User: The target is a TfoX/Sxy family protein from Algiphilus sp., possibly just one domain of it: MNADLQFAQLVADQLSEWAPIRPRRMFGGVGLFREGRMFALVYDGALYFKCNAQNAAAFDAVQAPAFCYHRQGRTIALSYRQAPEAAIDDADDLRGWADHAWRAALSKSHDTN

The starting binder is an antibody Fv: VH: QVQLVQSGAEVRKPGASVKVSCKASGDTSSSRVFSWVRQAPGQGLEWMGGIIFYLGFANYAQAFQGRVTITANESTSTAYMELSSLRSEDTAIYYCARYDLELEGYLYWGAGTLVTVSS VL: DIQMTQSPSTLSASIGDRVTITCRASEGIDEQLAWYQQKPGKAPKLLIYKASNLLSGAPSRFSGSGSGTDFTLTISSLQPDDFATYYCQQSESIRYTFGGGTKLEIK

Modelled complex:
């Protein structure tokens, strides 16, 4: 049906040995939730993981793009970075990225803009 | 049991701005999704926009782009809606509503805030 | 934005009647549709979610059906408490929209 929801479900299935993951549709995208907390999102065919200061270097090392959207003529970058393509094909690698995103999601919402 | 408490009625002149608040109590979800829906006298419901508290992502209906700002304070569980450049047709009841991600619908609603715009 | 067209805008019916209200989306929304009931001076109440699921505690005489673009809310045997305005709302796209509403009046 919805391609992003199907992709999010695939990701959740790949992560099933790490934790129960619940995809939820909202505002035209799909959030990925563990224990009621969002740590990743799927939008327009791409998977994005929550980042913070602790995991940013890993995403920078693979030049992962930030999730951006346009609002009122401006581009707004969220603290989510695209998962490396190779990670999507490797469940152990994907779990590693997901764990870093989960730890970022557990940290307080301190915006260090 | 989520309860949404909105700020009191407002009266404004055309061209002014108004900011309405919505405090959620009993809502322990870290992924709260709130929206603002208005209803002019004798008219239907109009979705204005929404915000995901944790993400800080705010999204607005086309008709309100450039005039509405929706924000949230996660520590106080409070959402805000500010509407600028007010006109008489902005006279309405402004509802906040909490979106349930599992049901995919607005399960909890505030009682509404009447905003009157008159000269 | 996805436009939601409700019909009829006003419906007069008698207690005991079977009532049908329709909602049409300008493009496909799968089952991403909710129905709300609103009484004068009150906030809307969620009634049906994901097109066909009755919210727990809502009367069993209410049902919803449809997918894609065409949706129906049905009241099998109208009761006095059912006179209200009904709204559909889509949650498929980035920006949500409500239908124009159907006011259900006593005949």
């Amino acid at each position: 049906m919805n391609a992003d929801l199907q992709f999010a479900q695939l990701v959740a299935d790949q992560l099933s040995e790490w934790a129960p993951i619940r995809p939820r549709r909202m505002f035209g995208g799909v959030g990925l939730f563990r224990e009621g907390r969002m740590f990743a999102l799927v939008y327009d065919g791409a998977l994005y993981f929550k980042c913070n200061a602790q995991n940013a270097a890993a995403f920078d090392a693979v030049q992962a793009p930030a999730f951006c959207y346009h609002r009122q003529g401006r581009t707004i970058a969220l603290s989510y970075r695209q998962a490396p393509e190779a990670a999507i094909d490797d469940a152990d690698d994907l779990r590693g990225w997901a764990d870093h995103a989960w730890r970022a999601a557990l940290s307080k919402s301190h915006d260090t803009n | 049991q989520v309860q949404l408490v909105q700020s009191g009625a407002e009266v404004r002149k055309p061209g002014a701005s108004v900011k309405v608040s919505c405090k959620a109590s009993g809502d322990t979800s870290s992924s709260r999704v709130f929206s603002w829906v208005r209803q002019a006298p004798g008219q239907g419901l109009e979705w204005m926009g929404g915000i995901i508290f944790y993400l800080g992502f705010a999204n607005y209906a086309q008709a309100f782009q450039g005039r509405v700002t929706i924000t949230a304070n996660e520590s106080t569980s409070t959402a805000y809606m500010e509407l600028s450049s007010l006109r008489s047709e902005d006279t309405a009841i402004y509802y906040c509503a909490r979106y349930d991600l599992e049901l995919e619908g607005y399960l909890y609603w505030g009682a509404g805030t009447l905003v009157t715009v008159s000269s | 934005d996805i436009q939601m067209t409700q019909s009829p805008s006003t419906l007069s019916a008698s207690i005991g009647d079977r009532v049908t209200i329709t909602c049409r989306a300008s493009e496909g929304i799968d089952e991403q549709l909710a129905w709300y009931q609103q009484k004068p001076g009150k906030a809307p109440k969620l009634l049906i979610y994901k097109a066909s699921n009755l919210l727990s505690g809502a009367p069993s005489r209410f049902s919803g059906s449809g997918s894609g673009t065409d949706f129906t809310l049905t009241i099998s045997s109208l009761q006095p408490d059912d006179f209200a305005t009904y709204y559909c709302q889509q949650s498929e796209s980035i920006r949500y929209t409500f239908g124009g509403g159907t006011k259900l009046e006593i005949k």

Where does it sit?

Reply: It covers the target's Arg24 to Phe27, Phe33, Gly36 and Met38, and reaches Tyr69, Arg71, Gln72, Leu78 and Tyr80. Binder residues carry H: for heavy chain or L: for light, and target residues have no prefix. Numbering is sequential along each chain, not an antibody scheme. All structures and outcomes here are computed, not measured in an assay.

User: The start is our running best. H:Leu101, in CDR-H3, packs against Arg24, Met26 and Phe33. Is H:Leu101Phe tolerated without loss of affinity?

Reply: No, predicted affinity drops. No reliable pose emerges, so the new contacts are unknown, but a rigid ring may not fit where leucine does.

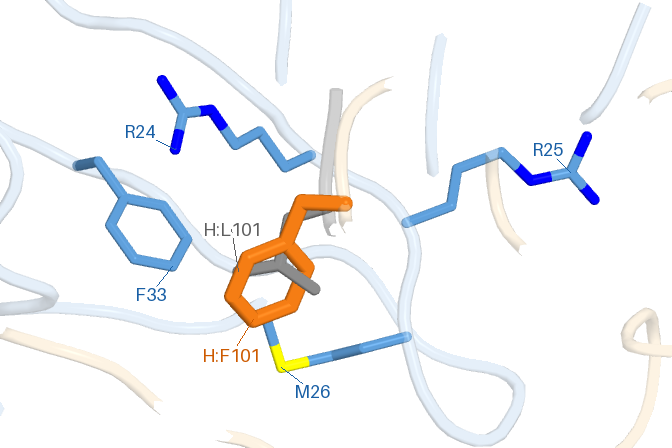
H:Leu101Phe beside Arg24, Met26 and Phe33, with the old side chain gray, the new one orange and target residues blue. Dashes in these pictures mark polar contacts in a single prediction; the text goes by what most predictions agree on, which may be fewer bonds.

User: H:Val33 in CDR-H1 touches Phe27, and H:Ile52 in CDR-H2 touches Met26 and Phe27. True or false: H:Val33Arg/H:Ile52Tyr would favor binding.

Reply: False; it is predicted to disfavor binding strongly, and the complex cannot be placed with confidence. Added charge and bulk probably crowd the greasy surface around Phe27, though either mutation could be responsible.

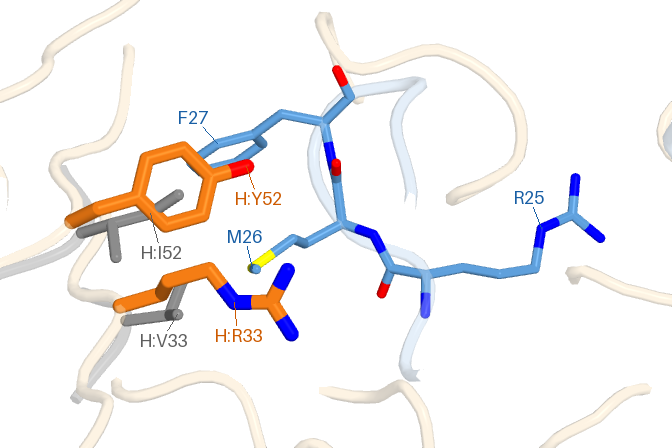
H:Val33Arg/H:Ile52Tyr laid onto the earlier pose, near Met26 and Phe27.

User: In CDR-H2, H:Tyr54 touches Lys50 and hydrogen-bonds to the Ala105 backbone, while H:Phe57 lies against Phe27, Tyr69 and Leu78. Could H:Tyr54Leu/H:Phe57Met give a tighter hold?

Reply: No, the modelled hold is looser. H:Leu54 meets Met38 instead and H:Asn59 reaches Phe27, but H:Met57 keeps only Tyr69. Methionine may fill that hydrophobic patch less well than a ring, though this step cannot separate the mutations.

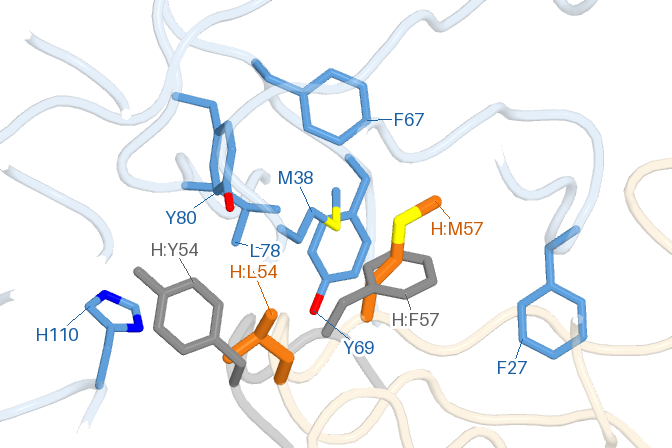
H:Tyr54Leu/H:Phe57Met with Phe27, Met38, Tyr69 and Leu78.

User: In CDR-H1, H:Ser30 hydrogen-bonds to the Gly36 backbone and H:Ser31 rests on Phe33. Claim: H:Ser30Gln/H:Ser31Tyr makes a better binder. Agree or disagree?

Reply: Disagree; it is predicted to be about equal. H:Tyr31 lies against Phe33, Arg37 and Met38, bonding to the Met38 backbone, and L:Glu92 bonds to Asn2. However, H:Gln30 only grazes Arg37 and Thr112, and H:Leu101 leaves Phe33. Gains and losses may cancel, and the start remains the running best.

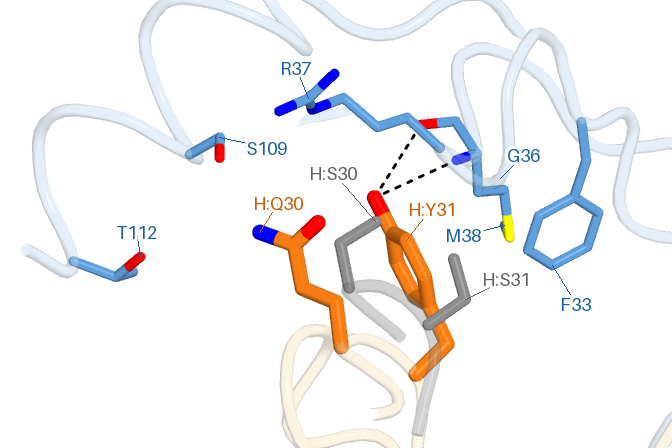
H:Ser30Gln/H:Ser31Tyr near Phe33, Gly36, Arg37 and Met38.

User: Take H:Ser30 alone, with its bond to Gly36. Does H:Ser30Arg impair binding?

Reply: Yes, predicted binding is impaired. The arginine bonds to the Glu35 backbone but lies against Arg37, where repulsion between positive charges is the likely cost.

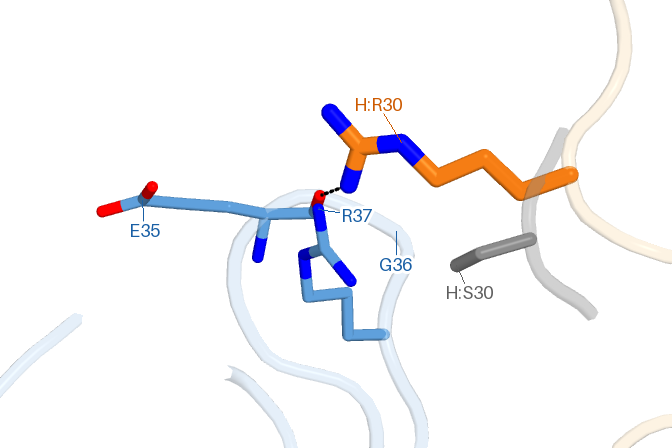
H:Ser30Arg beside Glu35, Gly36 and Arg37.

User: H:Glu102 in CDR-H3 packs against Arg24 and forms a salt bridge with it. Is H:Glu102Tyr tolerated?

Reply: No, computed affinity falls. Tyrosine still touches Arg24, and H:Tyr54 picks up Met38, but the salt bridge is gone. Packing alone apparently cannot replace the charge pairing.

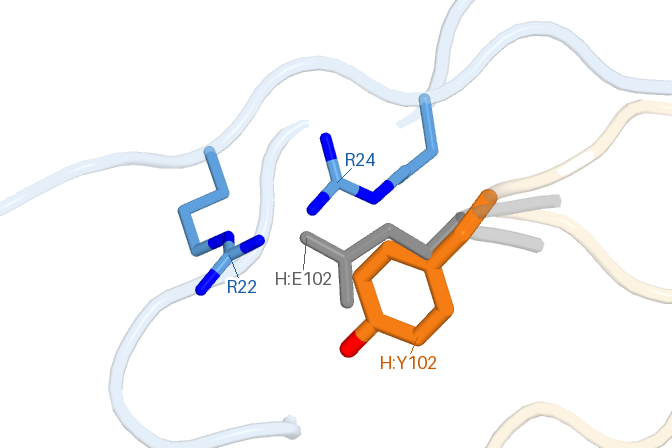
H:Glu102Tyr near Arg22 and Arg24.

User: True or false: H:Glu102Trp, replacing that same partner of Arg24, would favor binding.

Reply: False; predicted binding is far weaker, with no trustworthy pose. Tryptophan also removes the charge, and its larger ring may be harder to accommodate.

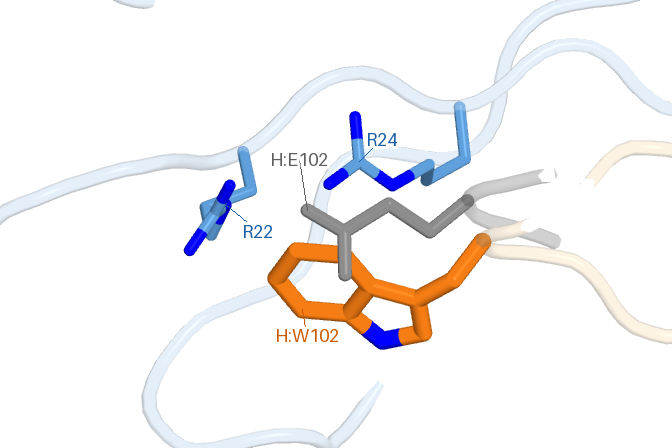
H:Glu102Trp near Arg22 and Arg24.

User: H:Ile51 in CDR-H2 just brushes Phe27, and H:Leu101 sits against Arg24, Met26 and Phe33. Could H:Ile51Met/H:Leu101Trp tighten the hold?

Reply: No, the predicted hold is much looser and the pose is uncertain. Given the phenylalanine result, crowding at H:101 is plausible, but H:Met51 may contribute.

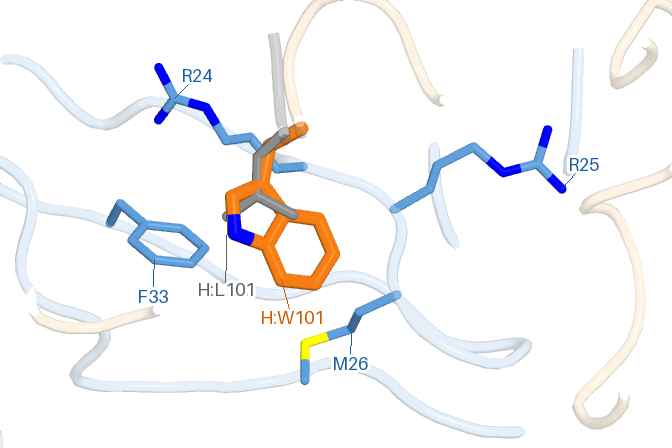
H:Leu101Trp with Arg24, Met26 and Phe33.

User: H:Ala58 in CDR-H2 hydrogen-bonds to Arg71 through its backbone. Claim: the H:Ala58Ser variant is a better binder. Agree or disagree?

Reply: Agree, it is predicted to bind better and becomes the running best. Serine keeps that bond, adds a side-chain bond to Arg71, and bonds to Tyr69 through its backbone. Elsewhere, H:Trp47 meets Phe27 and L:Asp30 pairs with Arg25. The small hydroxyl probably secures this polar edge without crowding it.

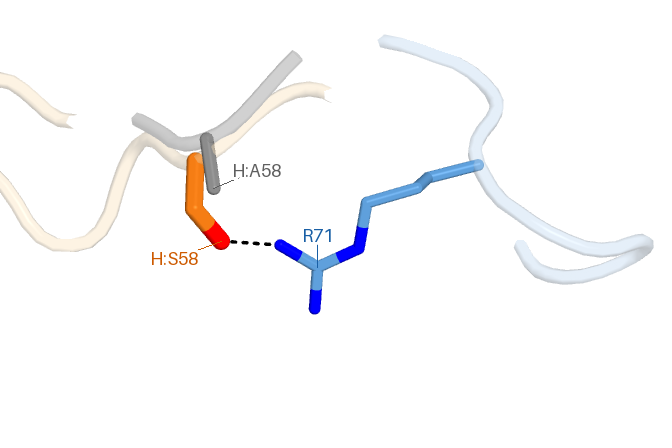
H:Ala58Ser beside Arg71.

User: H:Leu55 in CDR-H2 packs against Met38 and Tyr80. Does H:Leu55Ile impair binding?

Reply: No, it improves predicted binding and joins H:Ser58 in the running best. Isoleucine touches the same residues, while H:Ser30 trades its Gly36 bond for packing against Arg37. The earlier branching of isoleucine may fit better, but the contacts do not explain the gain.

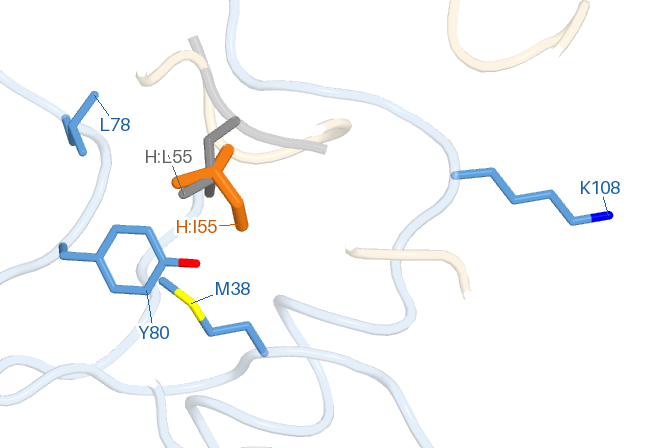
H:Leu55Ile with Met38, Leu78 and Tyr80.

User: H:Ser30 now rests on Arg37, and L:Glu92 in CDR-L3 forms a salt bridge with Arg25. Is H:Ser30Pro/L:Glu92Ala tolerated?

Reply: Yes, and predicted affinity even improves, so both mutations carry forward. H:Pro30 packs against Gly36 and Arg37, while L:Ala92 only skims Gly28. Arg25 loses L:Glu92 and L:Asp30 but pairs with H:Glu104 and L:Glu31 instead. Proline may stiffen its loop while other acids take over at Arg25, though neither mutation can be credited alone.

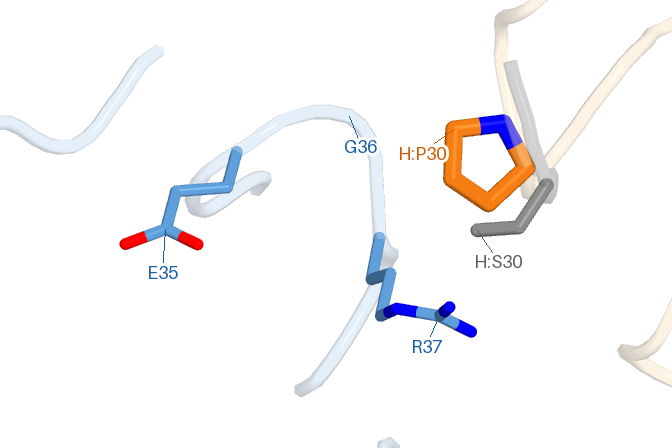
H:Ser30Pro beside Gly36 and Arg37.

User: H:Ser58 bonds to Tyr69 and Arg71 through its backbone, and to Arg71 through its hydroxyl. True or false: H:Ser58Arg would favor binding.

Reply: False; predicted binding is essentially unaffected, so serine stays. Its backbone bonds survive, although the new charge sits near Arg71 and framework H:Val68 loses its bond to Gln72. A flexible side chain may be tolerated as long as the backbone stays anchored.

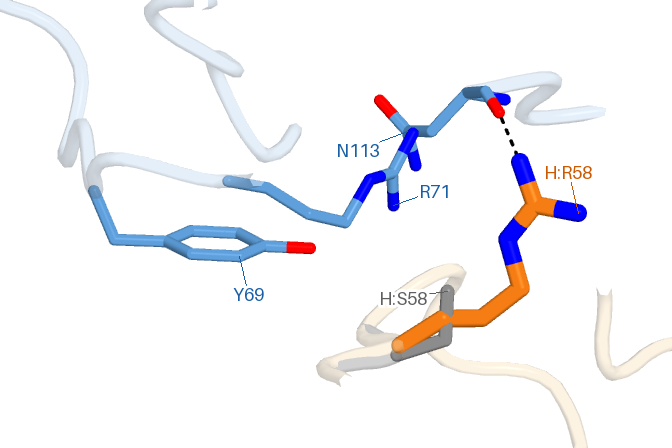
H:Ser58Arg near Tyr69 and Arg71.

User: H:Glu104 in CDR-H3 lies against Arg25 in a salt bridge. Could H:Glu104His give a tighter hold?

Reply: No, a looser hold is predicted. Histidine keeps the packing but not the bridge, and L:Asp30 replaces L:Glu31 as a partner of Arg25. Losing the negative charge is the likely cause.

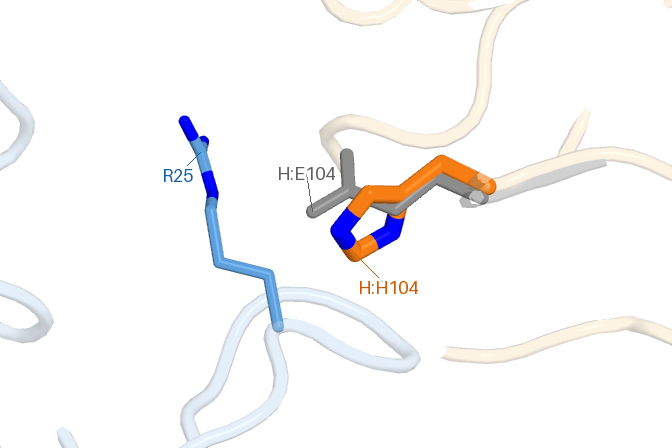
H:Glu104His beside Arg25.

User: Return to H:Ser58 and its bonds to Tyr69 and Arg71. Claim: H:Ser58Trp makes a better binder. Agree or disagree?

Reply: Disagree; it is predicted to bind far worse. Tryptophan keeps the backbone bond to Tyr69 but merely packs against Arg71. Framework H:Tyr60 loses Arg71 and Gln72, and H:Gln65 loses its bond to the Gln72 backbone. Unlike flexible arginine, the rigid ring seems to pry this edge apart.

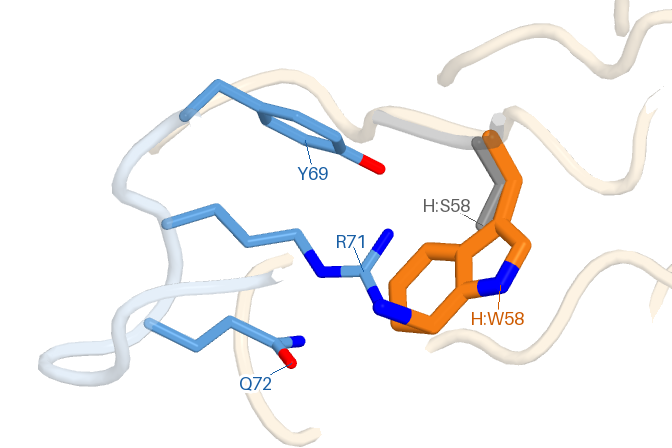
H:Ser58Trp with Tyr69, Arg71 and Gln72.

User: H:Glu104 still pairs with Arg25. Does H:Glu104Arg impair binding?

Reply: Yes, severely in the prediction, and no dependable pose remains. Reversing the charge probably turns attraction into repulsion, consistent with histidine's smaller loss.

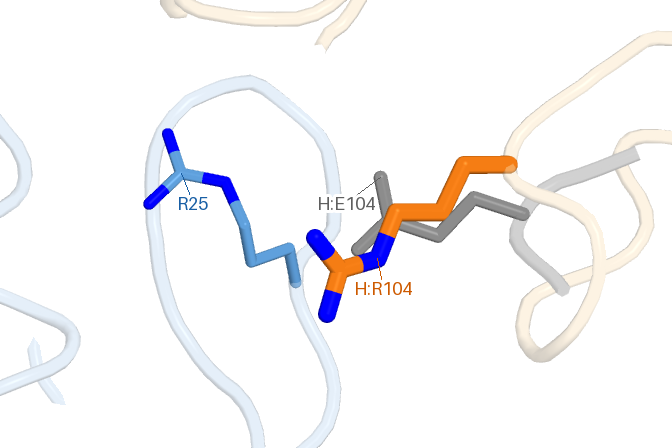
H:Glu104Arg beside Arg25.

User: H:Ser31 now touches Phe33 and bonds to the backbones of Gly36 and Met38. L:Ile94 in CDR-L3 packs against Phe27 and Tyr69. Is H:Ser31Ile/L:Ile94Lys tolerated?

Reply: No, predicted affinity is lost. H:Ile31 keeps Phe33 but drops the hydrogen bonds, and L:Lys94 scarcely reaches Phe27 and Gly28. H:Ser58 also loses its backbone bond to Arg71, and H:Gln65 its packing against Gln72. Either the missing hydroxyl or a charge beside aromatic rings could be responsible.

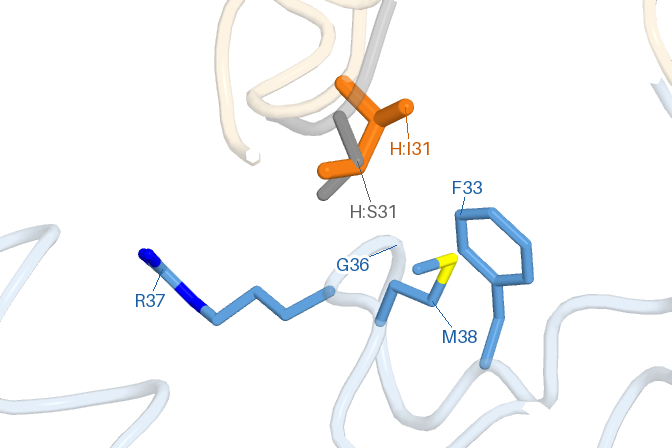
H:Ser31Ile near Phe33, Gly36 and Met38.

User: H:Tyr54 no longer has a steady target contact. True or false: H:Tyr54Leu alone would favor binding.

Reply: False; computed binding is about the same, and tyrosine stays. Leucine only brushes Arg37 and Ser109, while H:Ser31 gains contact with Arg37. This points toward H:Phe57Met as the cause of the earlier paired loss, although H:Tyr54 did touch the target in that design.

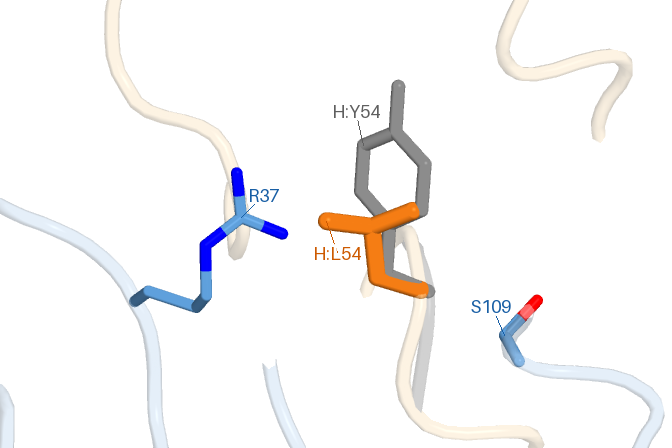
H:Tyr54Leu near Arg37 and Ser109.

User: L:Ile94 sits against Phe27 and Tyr69. Could L:Ile94Trp give a tighter hold?

Reply: No, the modelled hold stays similar, so isoleucine remains. Tryptophan packs against Tyr43, Phe67 and Tyr69 and bonds to Tyr43, but gives up Phe27. It appears to trade one aromatic surface for another.

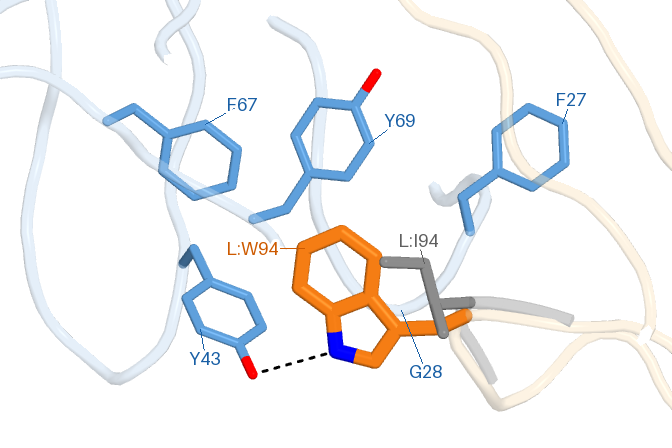
L:Ile94Trp among Phe27, Tyr43, Phe67 and Tyr69.

User: Which design is best overall?

Reply: The one carrying H:Ser30Pro/H:Leu55Ile/H:Ala58Ser/L:Glu92Ala, which is predicted to bind far better than the start, with a confidently modelled interface.

Its sequence is: VH: QVQLVQSGAEVRKPGASVKVSCKASGDTSPSRVFSWVRQAPGQGLEWMGGIIFYIGFSNYAQAFQGRVTITANESTSTAYMELSSLRSEDTAIYYCARYDLELEGYLYWGAGTLVTVSS VL: DIQMTQSPSTLSASIGDRVTITCRASEGIDEQLAWYQQKPGKAPKLLIYKASNLLSGAPSRFSGSGSGTDFTLTISSLQPDDFATYYCQQSASIRYTFGGGTKLEIK

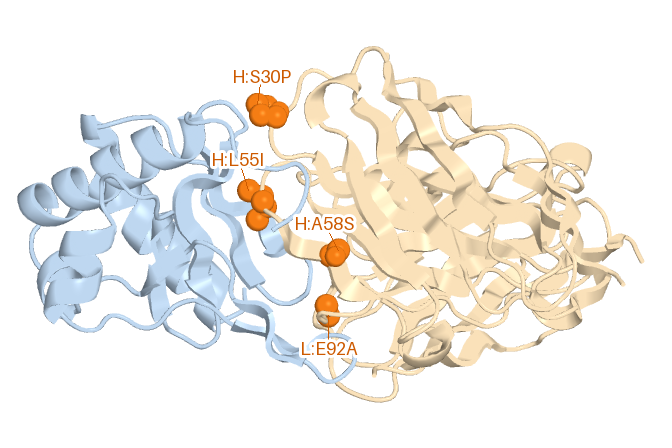
The whole final complex, with the target pale blue, the binder pale orange and side chains that differ from the start as orange spheres.

User: What does this target want from a binder?

Reply: The predictions favor a snug hydrophobic center. Phe27 is surrounded by H:Val33, H:Trp47, H:Ile52, H:Phe57, L:Ile94 and L:Tyr96. Beside it, isoleucine at H:55 suits Met38 and Tyr80, and leucine at H:101 suits Met26 and Phe33.

Around that center, they favor acids facing arginines: H:Glu104 and L:Glu31 at Arg25, and H:Glu102 at Arg24, although that last pair only packs in the final model. Serines at H:31 and H:58 supply hydrogen bonds, with framework H:Tyr60, H:Gln65 and H:Val68 supporting the Arg71 and Gln72 edge. Proline fits at H:30, with its benefit seen only alongside L:Ala92. H:54 and L:94 each accept another hydrophobic side chain without gain.

The predictions disfavor aromatic rings at H:101 and H:102, tryptophan at H:58, arginine at H:30, and removing or reversing the charge at H:104. From paired mutations only, they also caution against putting charge or extra bulk around Phe27 and against removing the ring at H:57.